The patch of the target that our antibody covers is a mix of two surfaces. One part is strand, with valines lying among acidic side chains. The other is loop: a small, nearly bare stretch of alanine and glycine, and elsewhere a pair of neighbouring arginines. So a single binding site offers grease, negative charge, positive charge and exposed backbone, and each part of the antibody faces a different mixture.

The target is a SET domain-containing protein-lysine N-methyltransferase from an Acidimicrobiia bacterium, an enzyme of the family that puts methyl groups on lysine side chains. The binder is an antibody Fv, one heavy and one light variable domain. All the structures here are computed, and each effect I report rests on how a structure prediction model scores the interface, not on a measurement.

Here is the target: MPPPPTDEIASTTRTYVAPSPYGGRGVFAAEPIAAGEVVEVAPVLVVEADEIEALNGTALRDHWYGWGDDGDAAVGLGHASLYNHAADPSCDYEAHDTIDALVLVARRAIAVDEELTIDYTGGGVNELWFDPR

And here is the antibody we begin with: VH: QVQLVQSGAEVKKPGSSVKVSCKASGGDDSFGNYYISWVRQAPGQGLEWMGGINPSVGIANYAQKFQGRVTITADESTSTAYMELSSLRSEDTAVYYCARGKAGEGDNVWGQGTTVTVSS VL: DIQMTQSPSSVSTSVGDRVTITCRASQDIYNYLAWYQQKPGKAPKLLIYDADTLQSGVPSRFSGSGSGTDFTLTISTLQPEDFATYYCQQMYSLPFTFGGGTKVDIK

Folding the sequences together gives this model.
């Protein structure tokens, strides 16, 4: 019998990826999202602290979050590595409380087709370690 | 019919902490689908939003006034949210409510309130 | 944070009167505005959400209007059970701030 799906991460189509006025690609709302709603639960690949130097020697050097209290890193899957920065972001992000996932939550109501942003310098536990270009 | 049932009244000394519980009755899936807010009301005063939590993901938000003194948590397995307020002072004497509603629509279910009295 | 300014702070009125309460947001909150009624010793009760949508079970004498920054709650023909304190709350952006309240008392 398969185990109960208590650690299952549901796929969502609440967001889409498209060219951004900030340059490159960005993540956009596919539907209206109210303040406090979950925008995305994105699984992560956890990289232990002693492997980060190797990670930074690859294409992933600008695509990871600080993770946990032991200096680990997490590479976000789904759309989690594609959100652009804003100082007054539309979303907060934090580590999920029980699984290896990053959670994005709307800080305010977000209109359909509005670009979703996070604060790379963080007010949360899991800051991006690199500066946006 | 979902109900929010809160823990009983508390009398506390200044400098201590209080933790109020808020249990939802009405099925496990209803608890995780709704944002839970904590709202307080001092005697003769208006409503003051303190913070809230998305129980499905465990992420809390706080009003700036309470940042650093309040901790909001939730336990999906018991359908219970908690609010802990530390470093209590007499101005924290109030009725504390939990409430929930659909995102964006205001709170249509309220707990009965928990009276917290802070006195020396 | 979004400041919600509610007026008047109180009104003395009679059964059958039309009562109008206003709420102003410090920035555009579109239609993300809720109205609550609270009677002494009781939890608040949701009356209106999305600025103008009546919550199920709320009498049609209550109506809401407005968008952007200026909102109004109207009680068209006040009933004895409507003497209470009324609050607005913005639901656009965290933190979800309340107005200061309007007490509707019997004259």
């Amino acid at each position: 019998m398969p185990p109960p799906p208590t650690d299952e991460i549901a796929s969502t189509t609440r967001t889409y990826v498209a060219p951004s006025p900030y340059g490159g690609r960005g993540v956009f709302a596919a539907e209206p999202i109210a303040a406090g709603e979950v925008v995305e639960v994105a699984p992560v690949l956890v990289v232990e602290a002693d492997e980060i130097e190797a990670l930074n020697g690859t294409a992933l050097r600008d695509h990871w979050y600080g993770w946990g209290d032991d200096g680990d890193a997490a590479v976000g899957l789904g759309h989690a590595s594609l959100y652009n920065h804003a100082a007054d972001p539309s979303c907060d992000y934090e580590a999920h409380d029980t699984i290896d996932a990053l959670v994005l939550v709307a800080r305010r109501a977000i209109a359909v087709d509005e670009e979703l942003t996070i604060d790379y310098t963080g007010g949360g536990v899991n800051e991006l370690w690199f500066d946006p270009r | 019919q979902v109900q929010l049932v809160q823990s009983g009244a508390e009398v506390k000394k200044p400098g201590s902490s209080v933790k109020v519980s808020c249990k939802a009755s009405g099925g496990d899936d209803s608890f995780g689908n709704y944002y839970i807010s904590w709202v307080r009301q001092a005697p003769g005063q208006g409503l003051e939003w303190m913070g809230g939590i998305n129980p499905s993901v465990g992420i809390a938000n706080y009003a700036q006034k309470f940042q650093g003194r309040v901790t909001i948590t939730a336990d999906e397995s018991t359908s219970t949210a908690y609010m802990e307020l530390s470093s209590l002072r007499s101005e924290d004497t109030a009725v504390y409510y939990c409430a929930r509603g659909k995102a964006g629509e205001g709170d249509n279910v309220w707990g009965q309130g928990t009276t917290v009295t802070v006195s020396s | 944070d979004i400041q919600m300014t509610q007026s008047p702070s109180s009104v003395s009125t009679s059964v059958g009167d039309r009562v109008t309460i206003t709420c102003r947001a410090s920035q555009d909150i579109y239609n993300y505005l809720a109205w609550y009624q609270q009677k002494p010793g009781k939890a608040p009760k949701l009356l209106i959400y999305d600025a103008d949508t009546l919550q199920s079970g709320v009498p049609s004498r209550f109506s809401g209007s407005g968008s952007g920054t200026d909102f109004t709650l109207t009680i068209s023909t006040l009933q004895p059970e409507d003497f209470a304190t009324y609050y607005c709350q913005q639901m656009y952006s965290l933190p979800f701030t309340f107005g200061g309240g309007t007490k509707v008392d019997i004259k």

Residues are numbered straight along each chain. In the starting model, the heavy chain's second loop lies over the strands, with Val57 against the target's Val38 and Val103, and Ile59 against Glu94, Val103 and Val105. Heavy Asn54 hydrogen-bonds to the backbone of the target's Gly36, and heavy Tyr35, from the first loop, rests on that same glycine. The light chain's third loop takes the arginine side, helped by light Tyr32 at the target's Ala109. Each round tests one or two replacements on the best design so far, which I'll call the parent.

The opening round pairs heavy Ser56→Asn with light Leu94→Phe. Heavy Ser56, in the second loop, only grazes the target's Val38 and His96. Light Leu94, in the third loop, pairs backbone to backbone with the target's Arg107. Together the replacements are inferior by the score, and the parent stays. Asn56 has no steady contact with the target, although heavy Asn61 now hydrogen-bonds to Asp92. Phe94 keeps the backbone pairing and adds contact with Gly36 and Arg107. More contact has not meant a better predicted interface, and the contacts don't tell us why.

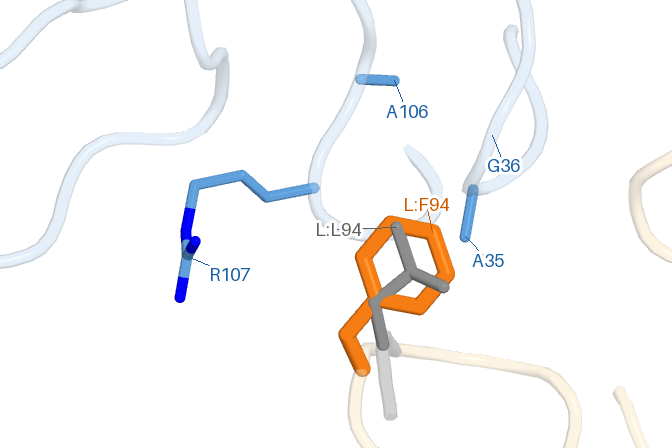
Light Leu94→Phe beside the target's Ala35, Gly36, Ala106 and Arg107, with the old side chain in gray, the new one in orange and the target in blue. Throughout, dashed lines are the polar contacts of just the one model drawn; the description keeps to bonds found in a majority of the models.

Next comes a single replacement in the heavy chain's third loop, Gly104→Leu. The glycine has no side chain and sits at the edge of contact with the target's Ala34. The variant is far inferior by the score, so we keep the parent. The model no longer finds a trustworthy placement for Leu104. A likely reason is size: leucine brings bulk to a spot where the parent has none.

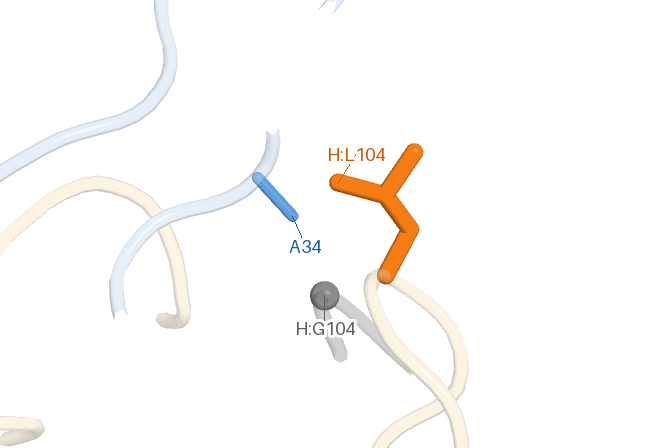
Heavy Gly104→Leu, shown with the target's Ala34.

Now two replacements in the light chain's third loop, Tyr92→Gln and Phe96→Asp. Tyr92 lies against the target's Arg108 and Ala109, and its backbone pairs with that of Ala109. Phe96 covers Ala35. By the score this pair is far inferior, and the parent is unchanged. Neither new residue is placed reliably. Both positions lose an aromatic ring, and one gains a charge beside a plain alanine, which probably hurts. The round can't say which loss matters more.

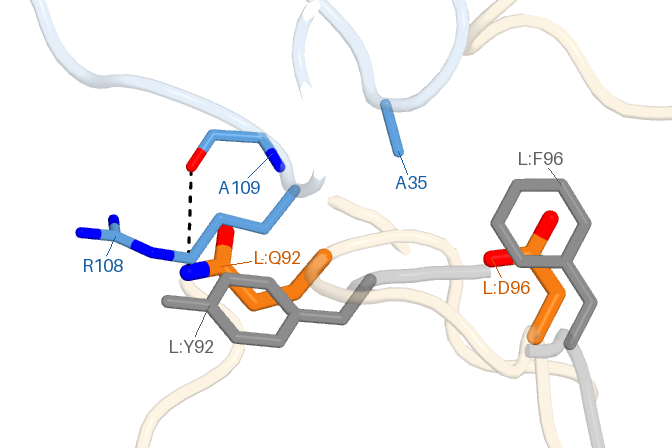
Light Tyr92→Gln and Phe96→Asp, near the target's Ala35, Arg108 and Ala109.

This round returns to light Tyr92, now Tyr92→Lys, and adds heavy Tyr35→Arg in the first loop. The light tyrosine has the contacts I just described; the heavy one rests on the target's Gly36. Again the result is far inferior by the score, and the parent remains. Neither side chain has a dependable position in the model. Lysine would bring positive charge towards Arg108, a plausible problem, but the arginine at heavy 35 came in at the same time and may share the blame.

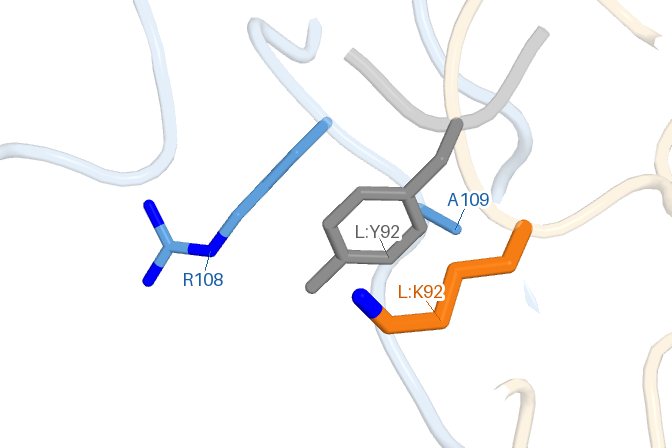
Light Tyr92→Lys, with the target's Arg108 and Ala109.

Heavy Tyr35 changes again, this time Tyr35→His, together with light Ser93→Asp. The tyrosine still sits on Gly36, and light Ser93 touches the target's Arg108. The score puts this variant far below the parent, clearly inferior, and it goes no further. No reliable placement comes back for either residue. On charge alone, an aspartate near arginines might have looked attractive, so simple attraction doesn't predict this result, and the contacts can't divide the blame.

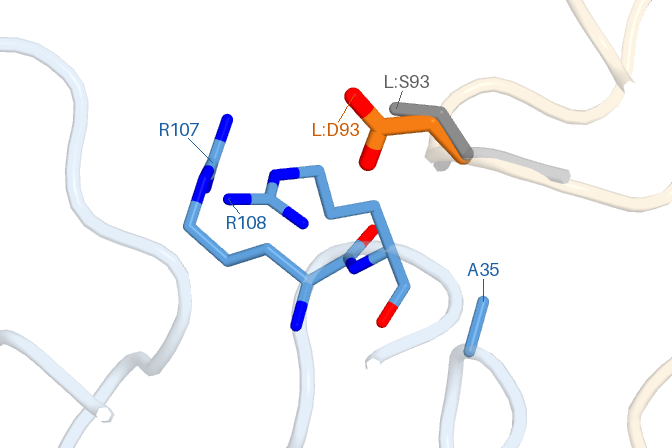
Light Ser93→Asp laid onto the parent's pose, with the target's Ala35, Arg107 and Arg108.

We move to the heavy chain's second loop, with Ser56→Asp and Ile59→Tyr. Ser56 is the residue that only grazes Val38 and His96. Ile59 lies on the strands against Glu94, Val103 and Val105. The double variant is superior by the score and becomes the parent, so Asp56 and Tyr59 carry forward. Asp56 still makes only a light touch, now at His96. Tyr59 hydrogen-bonds to Asp92 and rests on Asp92, Glu94 and Val105. The larger aromatic side chain, reaching a new neighbour, is a reasonable explanation, but the two replacements arrived together and share the credit.

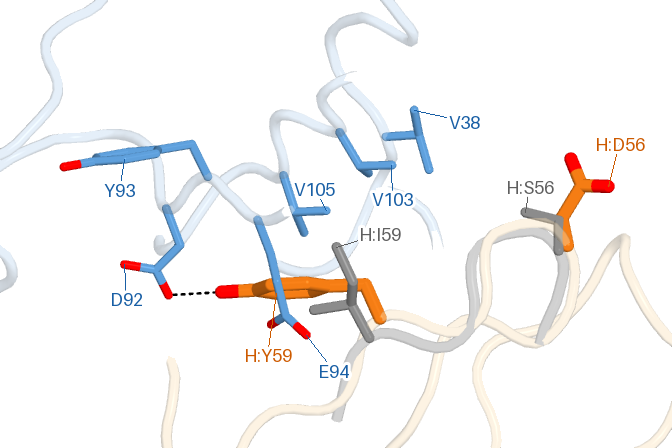
Heavy Ile59→Tyr and Ser56→Asp, over the target's Val38, Asp92, Tyr93, Glu94, Val103 and Val105.

The following round takes up that new tyrosine alone: heavy Tyr59→Phe. This removes one hydroxyl group, and with it the means to make the hydrogen bond to Asp92. The ring itself stays. By the score, Phe59 is superior to Tyr59, and it joins the parent. The bond is gone, but the ring now touches Asp92, Tyr93, Glu94, Val103 and Val105. It seems that a wholly nonpolar ring suits the valines here, enough to outweigh the lost bond in the prediction.

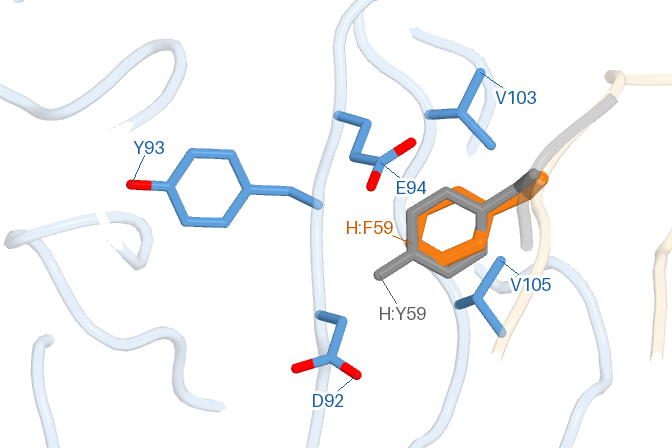
Heavy Tyr59→Phe against the target's Asp92, Tyr93, Glu94, Val103 and Val105.

Let's stay at that position with heavy Phe59→Leu, joined by light Ser93→Ile. Phe59 has the five neighbours just listed, and light Ser93 touches Arg108. This combination is inferior by the score, so Phe59 and Ser93 both stay. Leu59 keeps four of the five neighbours and loses Val103. Ile93 still meets Arg108, but light Tyr92 next door lets go of it, while heavy Asn61 gains a hydrogen bond to Asp92. Leucine is smaller than phenylalanine and has no ring, which may account for part of the drop.

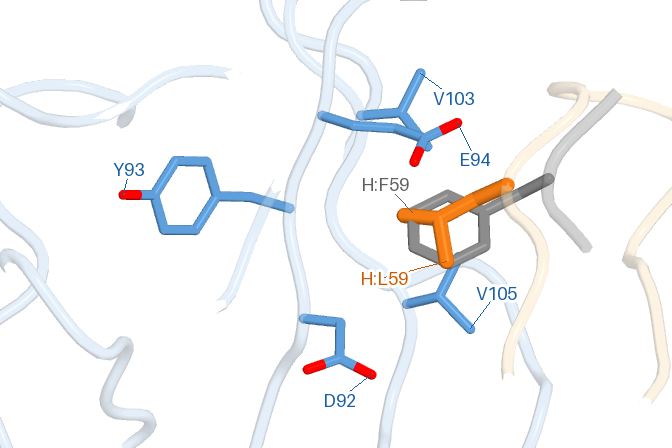
Heavy Phe59→Leu, with the target's Asp92, Tyr93, Glu94, Val103 and Val105.

Heavy Asn54→Thr is tested by itself. Asn54, also in the second loop, hydrogen-bonds through its side chain to the backbone of the target's Gly36 and leans on Val38. Here the score calls it even: threonine is neither superior nor inferior, and the parent keeps its asparagine. Thr54 preserves the bond to Gly36 and gives up the contact with Val38. Both side chains are polar and can hydrogen-bond, which probably explains why the exchange costs so little.

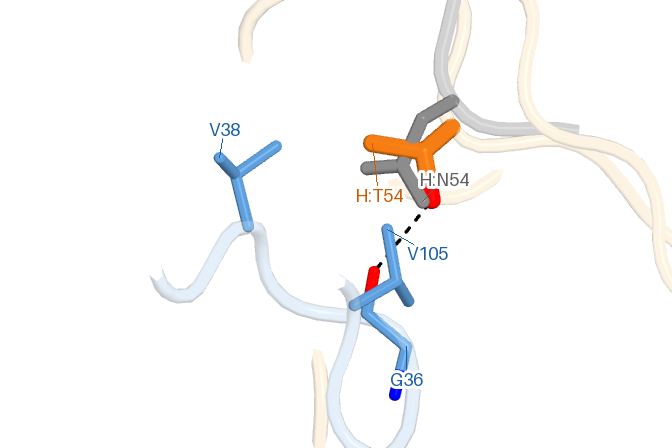
Heavy Asn54→Thr, near the target's Gly36, Val38 and Val105.

Two heavy-chain replacements follow, Tyr35→Trp and Val57→His. Tyr35 rests on Gly36. Val57 nestles among Val38, His96 and Val103. The pair proves inferior by the score, and the parent holds. Trp35 still covers Gly36, and His57 even adds Val41 to its neighbours, yet heavy Asn54 loses its hydrogen bond to Gly36. Histidine is also more polar than valine, a doubtful fit among valines. Either could contribute, and so could the tryptophan.

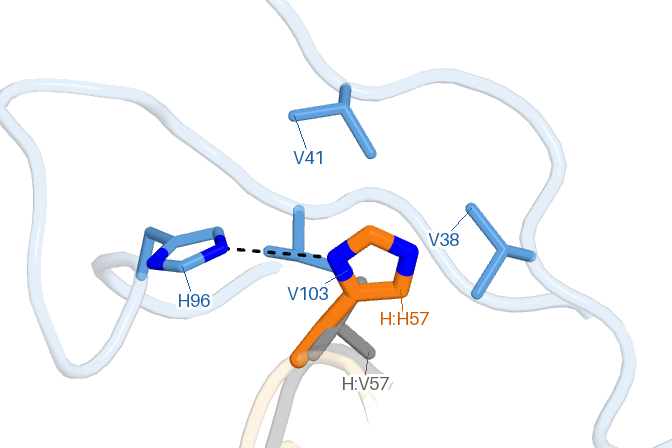
Heavy Val57→His among the target's Val38, Val41, His96 and Val103.

Heavy Tyr35 is up once more, as Tyr35→Phe, alongside light Leu94→Val. The tyrosine covers Gly36, and Leu94 both pairs with Arg107 through its backbone and lays its side chain on it. The score rates the variant inferior, leaving the parent in place. Phe35 still sits on Gly36. Val94 keeps the backbone pairing but not the side-chain contact, as might be expected of a smaller residue. Whether that or the missing hydroxyl at heavy 35 matters more is left open.

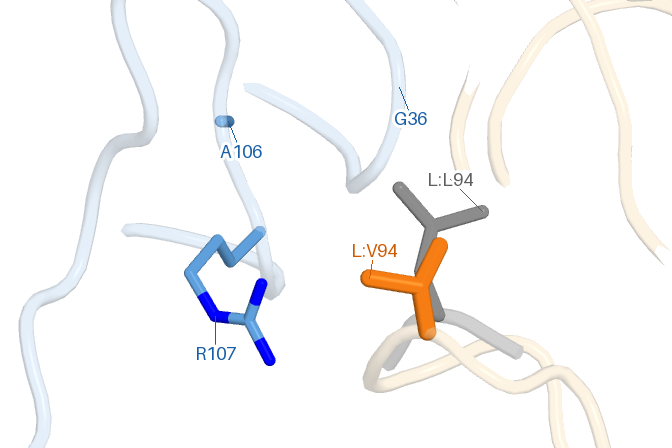
Light Leu94→Val, beside the target's Gly36, Ala106 and Arg107.

Back to heavy 59, alone, with Phe59→Glu. The phenylalanine spans Asp92 to Glu94 and the two valines, Val103 and Val105. Glutamate is far inferior by the score, and Phe59 remains. The model gives no firm position for it. The likely reason is charge: a negative side chain is being offered to a surface that already holds Asp92 and Glu94.

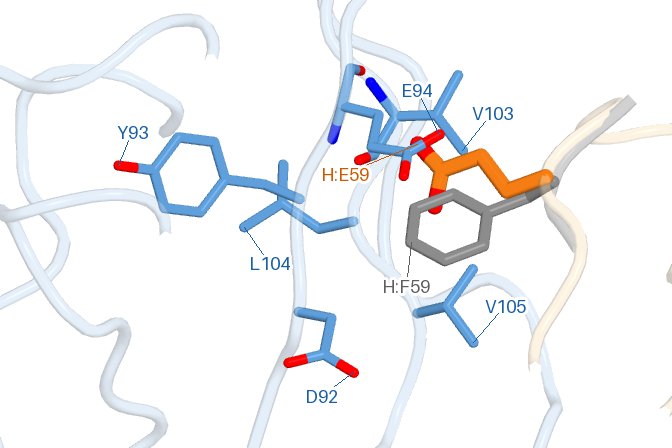
Heavy Phe59→Glu laid onto the parent's pose, with the target's Asp92, Tyr93, Glu94, Val103, Leu104 and Val105.

Another heavy-chain pair: Gly58→Ser in the second loop and Ala103→Phe in the third. Gly58 just reaches the target's Asp97, and Ala103 makes a small contact with Glu37. This variant is superior by the score, and both replacements enter the parent. Ser58 does no more at Asp97 than glycine did. Phe103 keeps Glu37 and also reaches Gly36. The bigger aromatic side chain is the more visible change at the interface, though without a separate test the serine can't be ruled out.

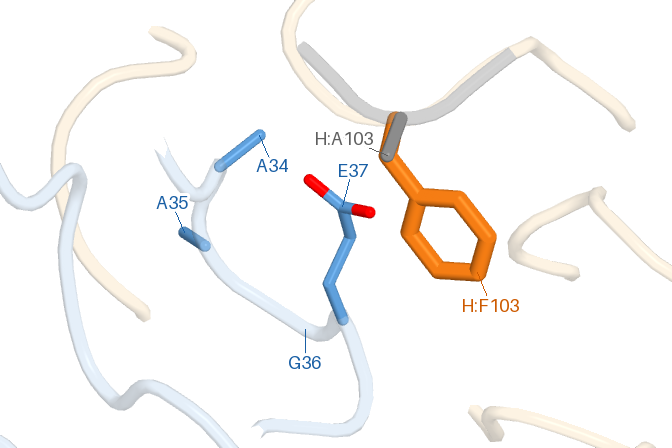
Heavy Ala103→Phe, with the target's Ala34, Ala35, Gly36 and Glu37.

Light Tyr92 comes back on its own as Tyr92→Arg. The tyrosine still touches Arg108 and Ala109 and pairs backbone to backbone with Ala109. Arginine turns out far inferior by the score, so the tyrosine stays. The backbone pairing survives, but the new side chain puts its positive charge close to Arg108. Like charges repel, and the ring is lost as well.

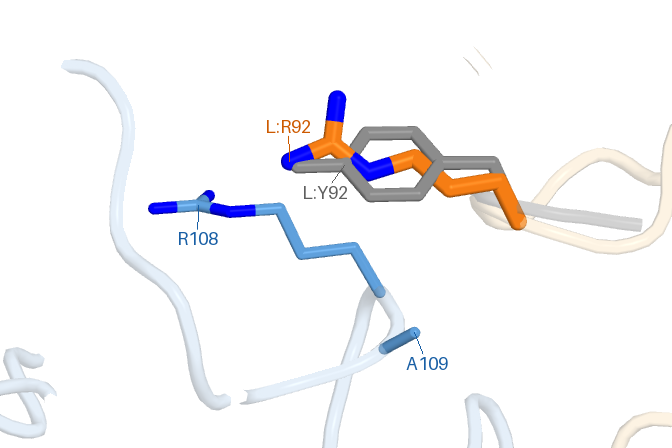
Light Tyr92→Arg, facing the target's Arg108 and Ala109.

One position along is light Ser93→Thr, also alone. Serine touches Arg108. The score sees no real difference, so threonine is on a par with serine and the parent doesn't change. Thr93 keeps Arg108 and adds a side-chain hydrogen bond to the backbone of Arg107. That extra bond brings no predicted gain, and the contacts don't say why.

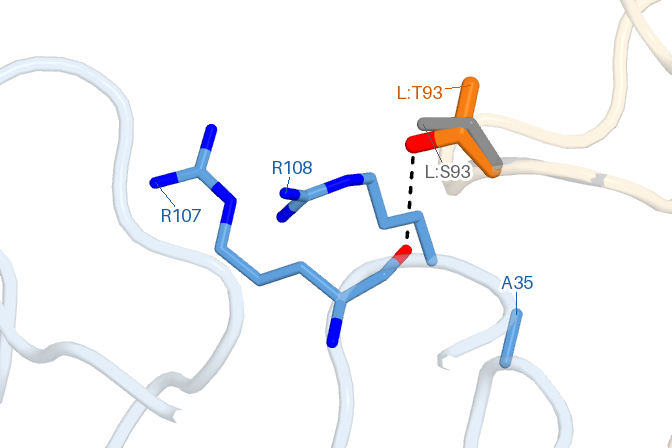
Light Ser93→Thr, near the target's Ala35, Arg107 and Arg108.

The heavy second loop takes two replacements, Asn54→Pro and Phe59→Leu. Asn54 holds the backbone of Gly36; Phe59 has its five strand neighbours. The result is inferior by the score, and neither is kept. Pro54 touches Val38 and Val105 but no longer bonds to Gly36, and Leu59 again misses Val103. A lost hydrogen bond and a smaller, ringless side chain both fit the drop, in unknown shares.

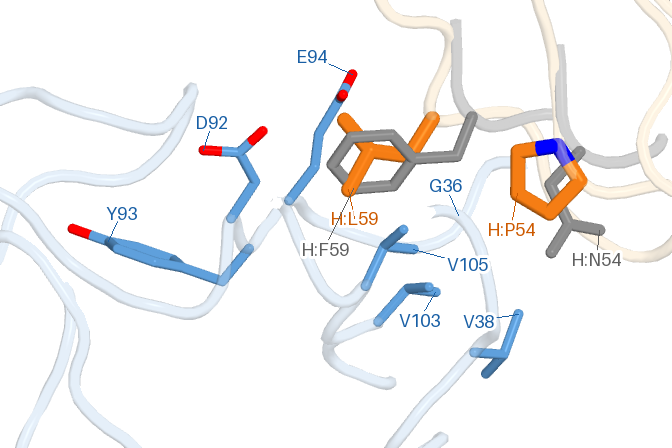
Heavy Phe59→Leu and Asn54→Pro, over the target's Gly36, Val38, Asp92, Tyr93, Glu94, Val103 and Val105.

In this round heavy Asn54→Ser goes with Phe103→Lys. Asn54 bonds to Gly36, and Phe103 covers Gly36 and Glu37. The pair is far inferior by the score, and the parent stands. Ser54 keeps the bond to Gly36. Lys103 stays by Glu37 but leaves Gly36. Opposite charges at Glu37 evidently don't rescue the design, and the loss of the ring is the likelier cause, though the serine was never tested alone.

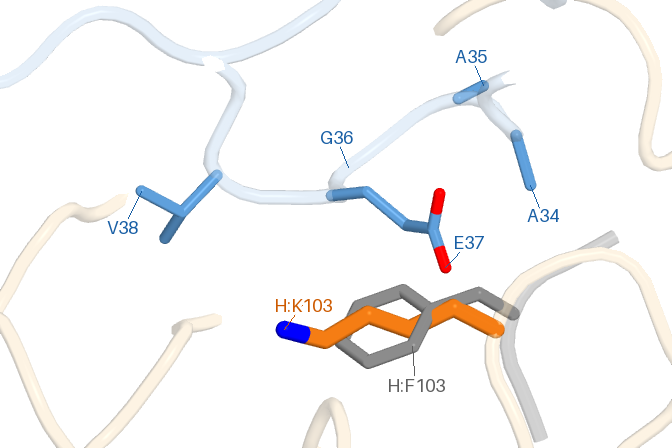
Heavy Phe103→Lys, with the target's Ala34, Ala35, Gly36, Glu37 and Val38.

That was the last round. The best design carries four differences from the start, all in the heavy chain: Asp56, Ser58, Phe59 and Phe103. It is far superior to the starting antibody by the score, though whether it binds in reality is unknown.

The final design: VH: QVQLVQSGAEVKKPGSSVKVSCKASGGDDSFGNYYISWVRQAPGQGLEWMGGINPDVSFANYAQKFQGRVTITADESTSTAYMELSSLRSEDTAVYYCARGKFGEGDNVWGQGTTVTVSS VL: DIQMTQSPSSVSTSVGDRVTITCRASQDIYNYLAWYQQKPGKAPKLLIYDADTLQSGVPSRFSGSGSGTDFTLTISTLQPEDFATYYCQQMYSLPFTFGGGTKVDIK

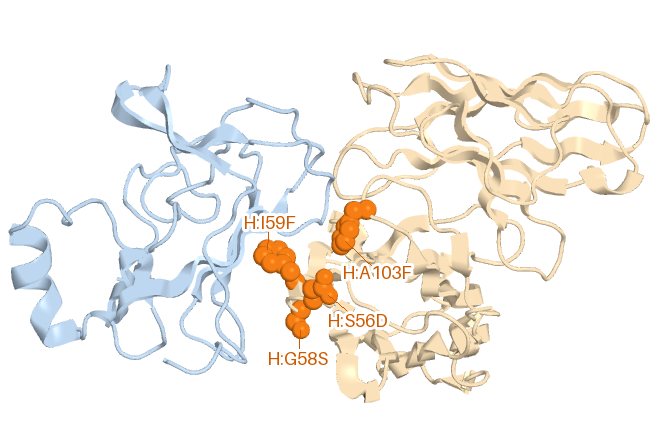
The whole final complex, with the target in pale blue, the antibody in pale orange and the side chains that differ from the start as orange spheres.

So what does this target want from a binder, as far as the predictions go? Over the strands, at heavy 59, they favor a large, nonpolar aromatic. Phenylalanine scores above tyrosine, leucine trails in two paired tests, and glutamate fails alone beside Asp92 and Glu94. Next to it, valine at heavy 57 suits the valines, though histidine was only tried in company.

At Gly36, heavy 54 wants a small polar side chain that can bond to the backbone. Asparagine and threonine are level, and proline, which can't keep that bond, was in a losing pair. Heavy 35 is best left as tyrosine: arginine, histidine, tryptophan and phenylalanine all sat in losing pairs, so that advice is tentative. Heavy 103 appears to favor phenylalanine over alanine or lysine, again from paired tests, while heavy 104 should stay glycine.

On the arginine side, light 92 needs its tyrosine. Avoid positive charge there above all, since arginine fails on its own. Light 93 accepts serine or threonine equally. Keep leucine at light 94 and phenylalanine at light 96, with the caution that their alternatives were never tested alone. And count contacts warily: several variants here gained a neighbour or a bond and were predicted to be no better for it.